Interviewer: The surface our nanobody covers on Terminal repeat-encoded protein is one face of a helix, with neighbouring strand and loop residues.

The target sequence is: MRMTEHVRYTMDCFMQLGVTFEVSPEAIIVTATDEDVYSIQFRDGIAEVAYRYYGKLKRLGVLQHVSTYTIEETPKMCEEIKEHIQ

The starting nanobody is: EVQLVESGGGVVQPGGSLRLSCAASGFTAGDDLMYWYRQAAGIERELIASITSEGDTAYADSVKGRFTISRDNSENTMYLQMNSLRAEDTGLYYCVKLTFYSYGSLNVDLVWGQGTLVTVSS

Predicted structure:
């Protein structure tokens, strides 16, 4: 599976769902609130989603969990992120 | 190096149409993932349309049905046909290409044009 297709599919999916995201050289970043951040990295045919909670002090992000998704699961990944940030 | 030059922006009344063009140069055949972004004053850039080299398209809900992305691969040119323009469509429109670096890790980068200004006002 090509990483290029996985990244493209993810960007298209977020665009269609109206989810705002940033692209950096290492990850796609979705900031849910001032306190919640999803970081998505692509490796070995998997999108690895790290969810961090920054709390009200906003000094340190605490990793809450990591989930993994295949390219075929991209719509599921994007919907789950959207539901959480709403 | 990859260069992207937008053109076709201007001032138009609500309900009007504009066609934006993006001339791309400095890259070889391969994966050509291209996008239109826009940015209104004081707001973050918004991805509004995408197109693949095979011609598959996708749109943000805010423009779906009013805007059409297309490309002419023989001329390395991408277009955005904008119809039924509204005041909220005012902004700087960017042609964008997604590229991947070949070293070490799978890195992505966005290559941006300079933007073309669209103003929708009466």
């Amino acid at each position: 599976m090509r990483m290029t297709e996985h990244v493209r599919y993810t960007m298209d999916c977020f665009m269609q769902l109206g989810v705002t995201f940033e692209v950096s050289p290492e990850a796609i970043i979705v900031t849910a609130t001032d306190e919640d951040v999803y970081s998505i990295q692509f490796r070995d045919g998997i999108a690895e989603v790290a969810y961090r909670y920054y709390g009200k002090l906003k000094r340190l992000g605490v990793l809450q969990h990591v989930s993994t998704y295949t390219i075929e699961e991209t719509p599921k990944m994007c919907e789950e992120i959207k539901e959480h940030i709403q | 190096e990859v260069q992207l030059v937008e053109s076709g922006g201007g001032v138009v009344q609500p309900g009007g149409s504009l066609r934006l063009s993006c001339a791309a140069s400095g890259f070889t055949a391969g994966d050509d993932l291209m996008y239109w972004y826009r940015q209104a004053a004081g707001i973050e850039r918004e991805l509004i349309a995408s197109i693949t080299s095979e011609g598959d398209t996708a749109y943000a809900d805010s423009v779906k049905g009013r805007f059409t992305i297309s490309r002419d691969n023989s001329e390395n040119t991408m277009y955005l046909q904008m119809n039924s323009l509204r005041a909220e469509d005012t902004g700087l429109y960017y042609c964008v290409k997604l590229t991947f670096y070949s070293y070490g890790s799978l890195n992505v980068d966005l290559v941006w044009g300079q933007g073309t200004l669209v103003t929708v006002s009466s």

How does it sit?

Designer: Its three binding loops, CDR1, CDR2 and CDR3, meet the helix, with help from the framework. All structures and binding outcomes here come from computation, not measurement. Numbering is sequential along each chain, with no antibody scheme. Each round compares one change to the binder with the incumbent, the best design so far.

Interviewer: Is L98I, in CDR3, predicted to gain affinity?

Designer: No, predicted affinity falls. L98 rests against M11 on the target helix, and isoleucine gives no reliable pose. Branching closer to the backbone may spoil that fit.

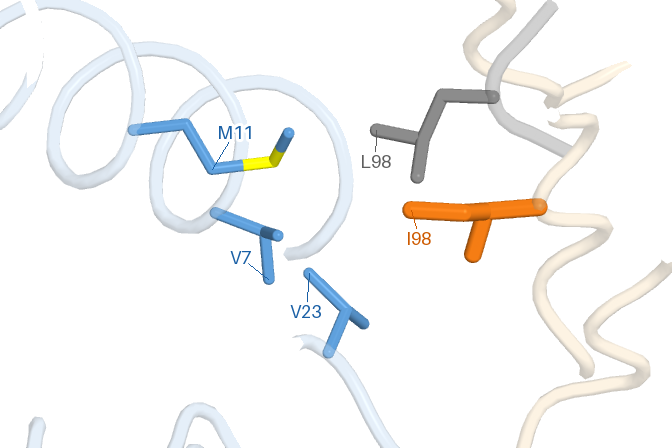
L98I beside target V7, M11 and V23, with the old side chain gray, the new one orange and target residues blue. Only one of the repeated predictions is pictured each time, with dashes for its possible hydrogen bonds; the description keeps to bonds found in a majority of the models.

Interviewer: Does S50W, in CDR2, reduce predicted affinity?

Designer: Yes, it does. S50 hydrogen-bonds to target D12, while the tryptophan variant cannot be placed with confidence. The large ring probably lacks room where a small hydroxyl fits.

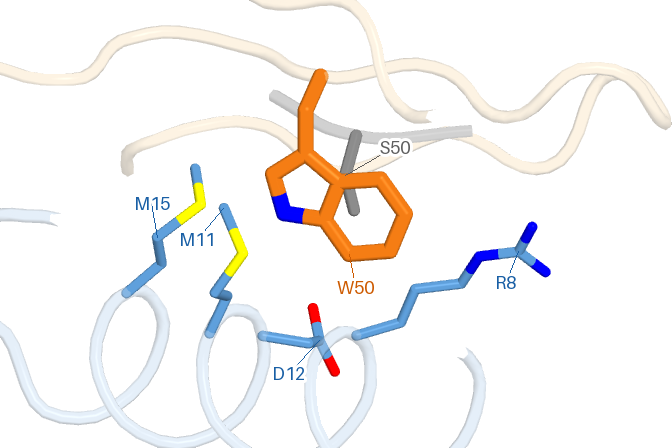
S50W with target R8, M11, D12 and M15.

Interviewer: Is T52S, also in CDR2, expected to reinforce the interaction?

Designer: Yes, it is, and this variant becomes the incumbent. T52 lies against target R8, which serine only grazes. Losing a methyl group may ease crowding, though the contacts alone don't explain the gain.

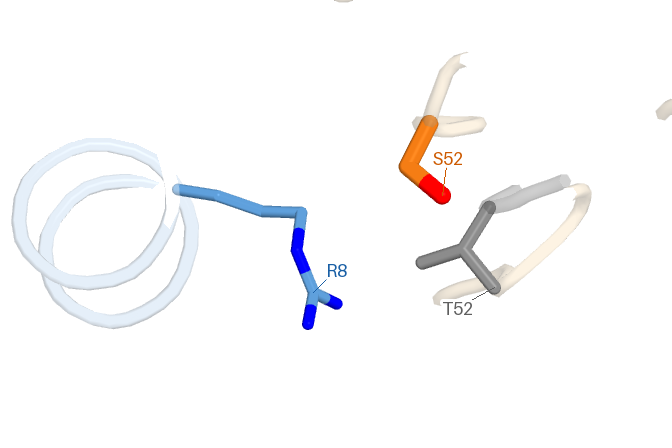
T52S beside target R8.

Interviewer: Is the S52E variant a poorer binder than the new incumbent?

Designer: Yes, far poorer in the prediction. Serine's light touch on target R8 gives way to an uncertain pose. Glutamate could pair with arginine in principle, but this position seems to prefer a small side chain.

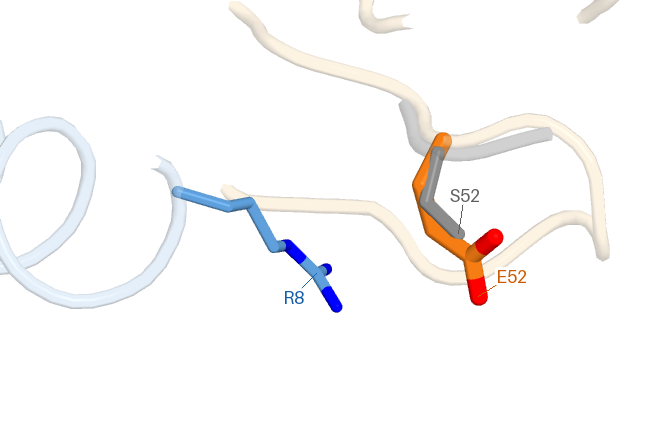
S52E beside target R8.

Interviewer: Does G104E, in CDR3, bring a gain in affinity?

Designer: Yes, computed affinity improves, and the change is kept. Glycine has no steady contact, and glutamate only brushes target M3, F42, R43 and D44. Elsewhere, binder L106 gains a backbone hydrogen bond with target F42 and binder V108 settles against target P25, while binder L33 loses its packing with target T4. The benefit may be indirect, through the loop's shape.

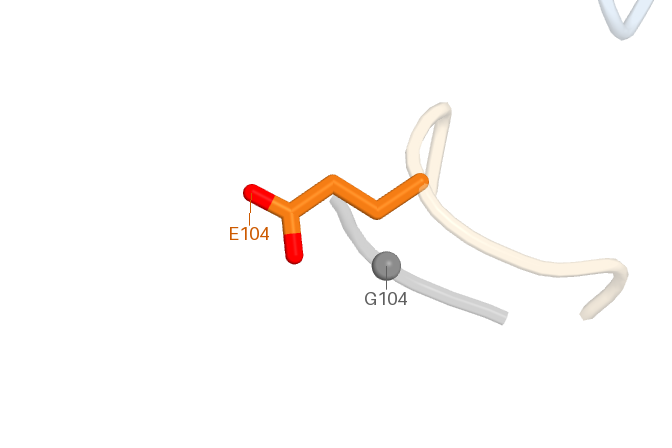
G104E, with no target residue near enough to be drawn.

Interviewer: Does A58R, in CDR2, lower affinity?

Designer: Yes, predicted affinity drops sharply. A58 sits against target D12, and arginine leaves no dependable pose. Despite the complementary charge, it is probably too long for the space.

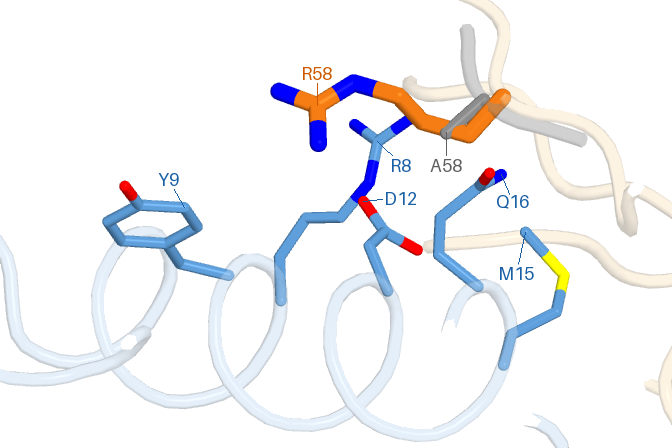
A58R with target R8, Y9, D12, M15 and Q16.

Interviewer: Is Y103E, in CDR3, likely to strengthen the interaction?

Designer: No, it is predicted to undermine it badly. Tyrosine skims target M1, M3 and T4, and glutamate skims M1, R2 and M3. The ring may help cover the start of the helix, but such faint contacts don't account for so large a loss.

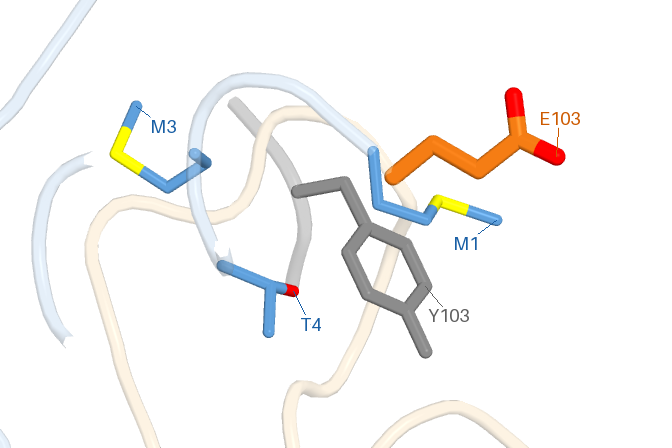
Y103E with target M1, M3 and T4.

Interviewer: Is the Y59T variant a poorer binder than the incumbent?

Designer: No, it is modelled as about equivalent, so Y59 stays. Either residue at this CDR2 position only grazes target M15 and Q16, suggesting the ring contributes little. Binder A60 picks up packing against target M15, without evident benefit.

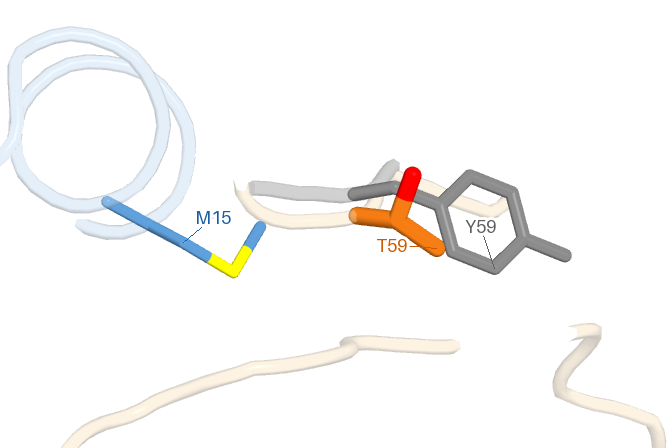
Y59T beside target M15.

Interviewer: Is L33I, in CDR1, a change that gains affinity?

Designer: No, computed affinity falls steeply. Both isomers lie against target R8, but with isoleucine, binder V108 loses its packing against target P25. The different branching may shift how the whole nanobody sits.

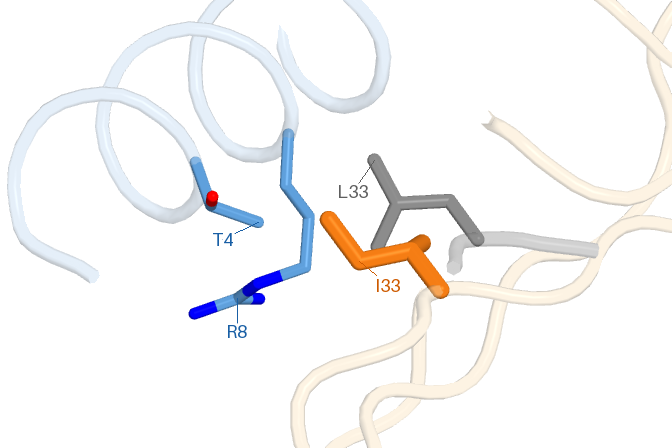
L33I with target T4 and R8.

Interviewer: Does F100W, in CDR3, reduce predicted affinity?

Designer: Yes, greatly. F100 nestles against target M3, T4 and V7 at the start of the helix. Tryptophan yields no trustworthy pose, perhaps because its double ring overfills that site.

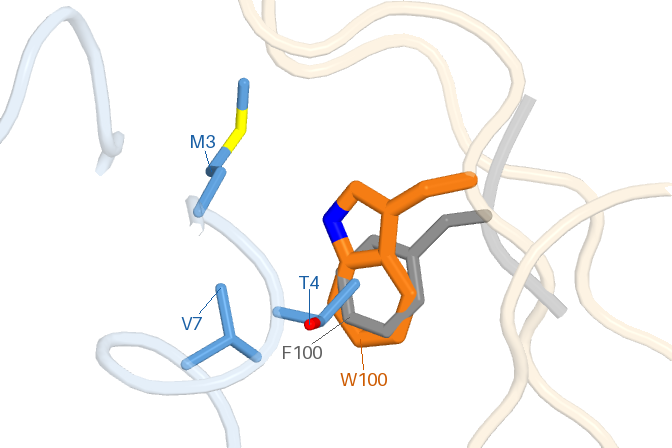
F100W with target M3, T4 and V7.

Interviewer: Is V108N, further along CDR3, likely to reinforce the interaction?

Designer: No, the prediction is a much weaker interaction. V108 both presses against target P25 and shares a backbone hydrogen bond with it. Asparagine leaves the pose unresolved, and its polar amide is presumably a poor partner for proline's nonpolar ring.

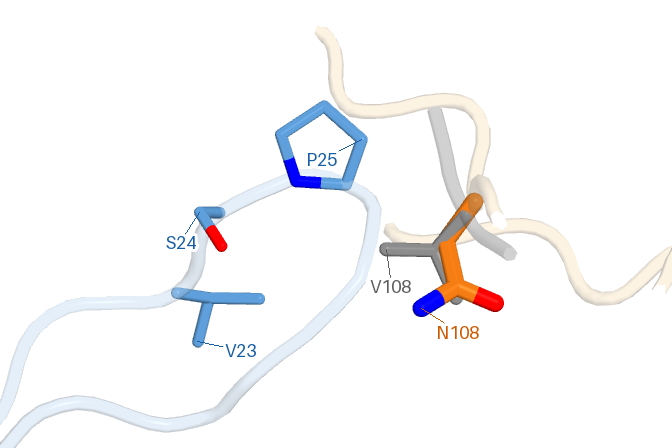
V108N laid onto the earlier design's pose, with target V23, S24 and P25.

Interviewer: Does F100A make a poorer binder than the incumbent?

Designer: Yes, a far poorer one by prediction, with no reliable pose. A lone methyl group probably cannot span target M3, T4 and V7 as the phenyl ring does.

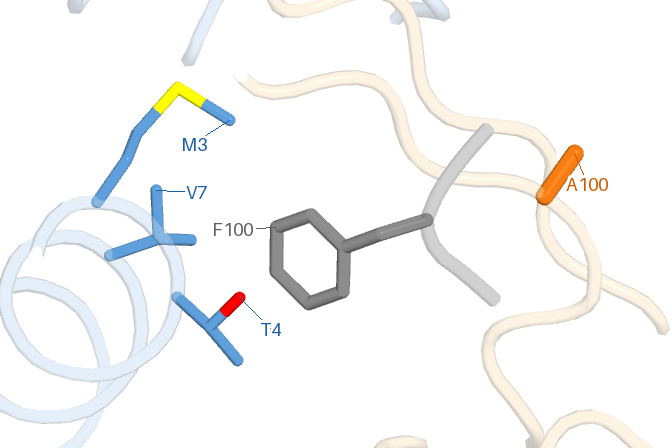
F100A laid onto the earlier design's pose, with target M3, T4 and V7.

Interviewer: Does F100L improve affinity?

Designer: No, modelled affinity is much lower, and again the pose is uncertain. Leucine is hydrophobic but has no flat ring to lay against target M3, T4 and V7. Together, these replacements suggest that both the size and the shape of phenylalanine matter.

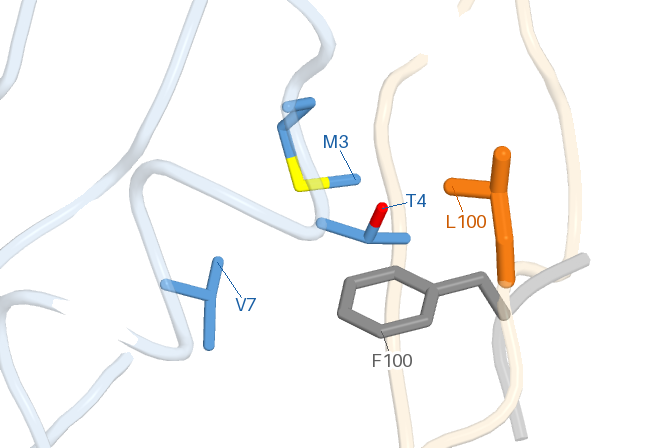
F100L with target M3, T4 and V7.

Interviewer: Does L106M, in CDR3, reduce affinity?

Designer: No, it raises predicted affinity and is carried forward. Like leucine, methionine fits against target V7, E26, A27 and F42, and the backbone hydrogen bond with F42 remains. Those unchanged contacts don't explain the gain, though a flexible, unbranched chain may settle in more comfortably.

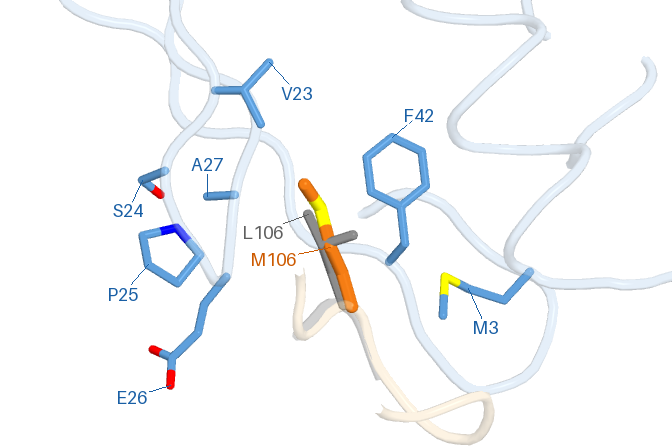
L106M with target M3, V23, P25, E26, A27 and F42.

Interviewer: Is Y35V, in CDR1, likely to reinforce the interaction?

Designer: No, it is expected to weaken it severely. Tyrosine leans on target M11, which valine hardly reaches. Binder L33 gains packing with target M11, binder S105 with target R43, and binder E104 forms a backbone hydrogen bond with target D44. Apparently these cannot make up for the ring.

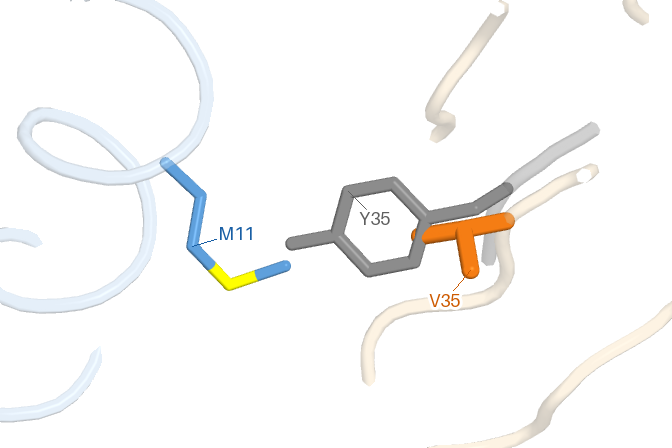
Y35V beside target M11.

Interviewer: Is the M106K variant a poorer binder than the incumbent?

Designer: Yes, it is predicted to be far poorer, and no convincing pose emerges. Methionine lies among target V7, E26, A27 and F42. Lysine is flexible too, but burying its charge there probably costs more than E26 could repay.

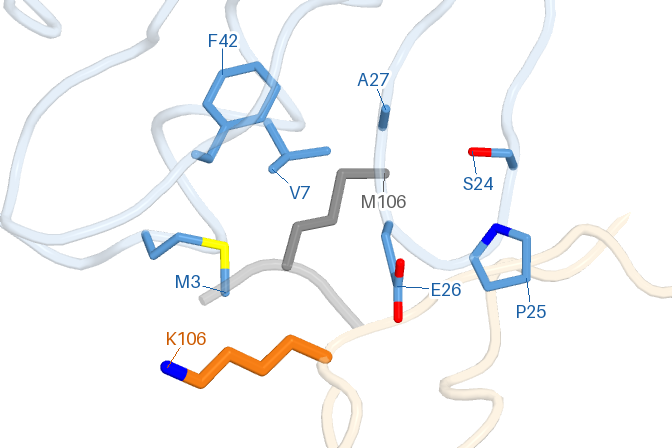
M106K laid onto the earlier design's pose, with target M3, V7, P25, E26, A27 and F42.

Interviewer: Does D31E, in CDR1, gain affinity?

Designer: No, computed affinity is about unchanged, so D31 stays. Aspartate forms a salt bridge with target R2, whereas the longer glutamate touches and hydrogen-bonds to target T4. It looks like an even trade.

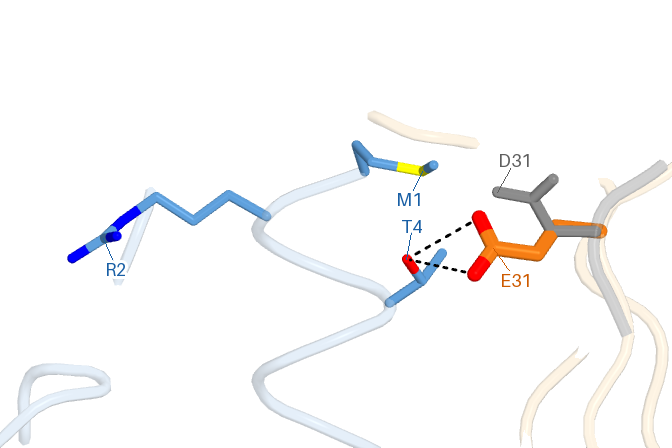
D31E with target M1, R2 and T4.

Interviewer: Does S105T, in CDR3, reduce predicted affinity?

Designer: No, it leaves it much as it is, and the incumbent stands. Serine lightly touches target M3, F42 and R43, while threonine rests more fully against R43. That extra contact seems to be worth little.

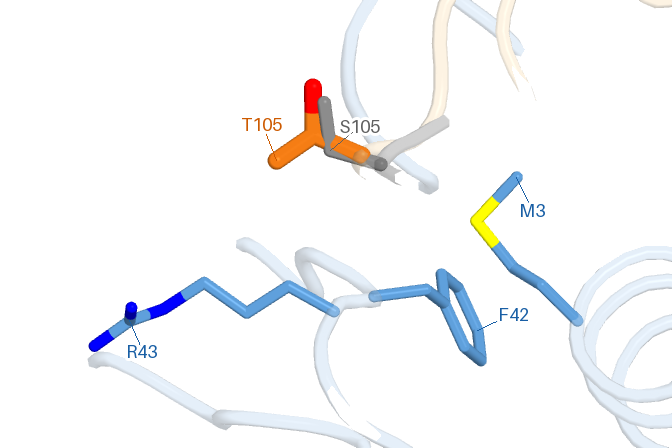
S105T with target M3, F42 and R43.

Interviewer: Is Y35H expected to strengthen the interaction?

Designer: No, it is predicted to weaken it. Histidine still lies against target M11, as tyrosine does, and the loss is smaller than with valine. That pattern suggests a ring helps here, with tyrosine's larger one the better match.

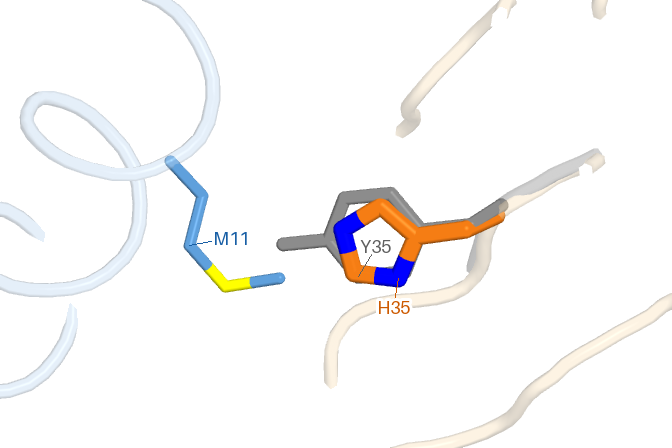
Y35H beside target M11.

Interviewer: Which design comes out best overall?

Designer: The one carrying T52S, G104E and L106M, which is predicted to bind far better than the start and has a confidently modelled interface.

Its sequence is: EVQLVESGGGVVQPGGSLRLSCAASGFTAGDDLMYWYRQAAGIERELIASISSEGDTAYADSVKGRFTISRDNSENTMYLQMNSLRAEDTGLYYCVKLTFYSYESMNVDLVWGQGTLVTVSS

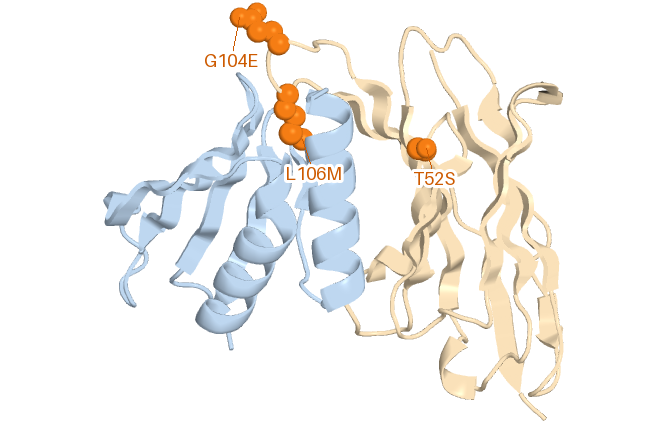
The whole final complex, with the target pale blue, the binder pale orange and the side chains that differ from the start as orange spheres.

Interviewer: What does this target want from a binder?

Designer: The predictions favor closely fitted, mostly nonpolar packing along the helix. That means phenylalanine at binder position 100 against target M3, T4 and V7, tyrosine at 35 and leucine at 98 against target M11, and leucine at 33 against target R8. Beside the helix, they favor methionine at binder position 106 and valine at 108, whose backbones hydrogen-bond to target F42 and P25 respectively. Glutamate is preferred to glycine at binder position 104, perhaps because it supports that arrangement.

In CDR2 they favor small side chains: S50 and A58 by target D12, and S52 by target R8. Binder D56 forms a salt bridge with target R8, and framework L47 covers target M15 and F21, though neither is tested by a change. Binder positions 31, 59 and 105 each tolerate the one alternative tried.

The predictions argue against bulk at the small CDR2 positions, even with a complementary charge, and against isoleucine at 33 or 98. They also disfavor replacing the rings at 35, 100 and 103, or putting polar or charged groups into the packing at 106 and 108.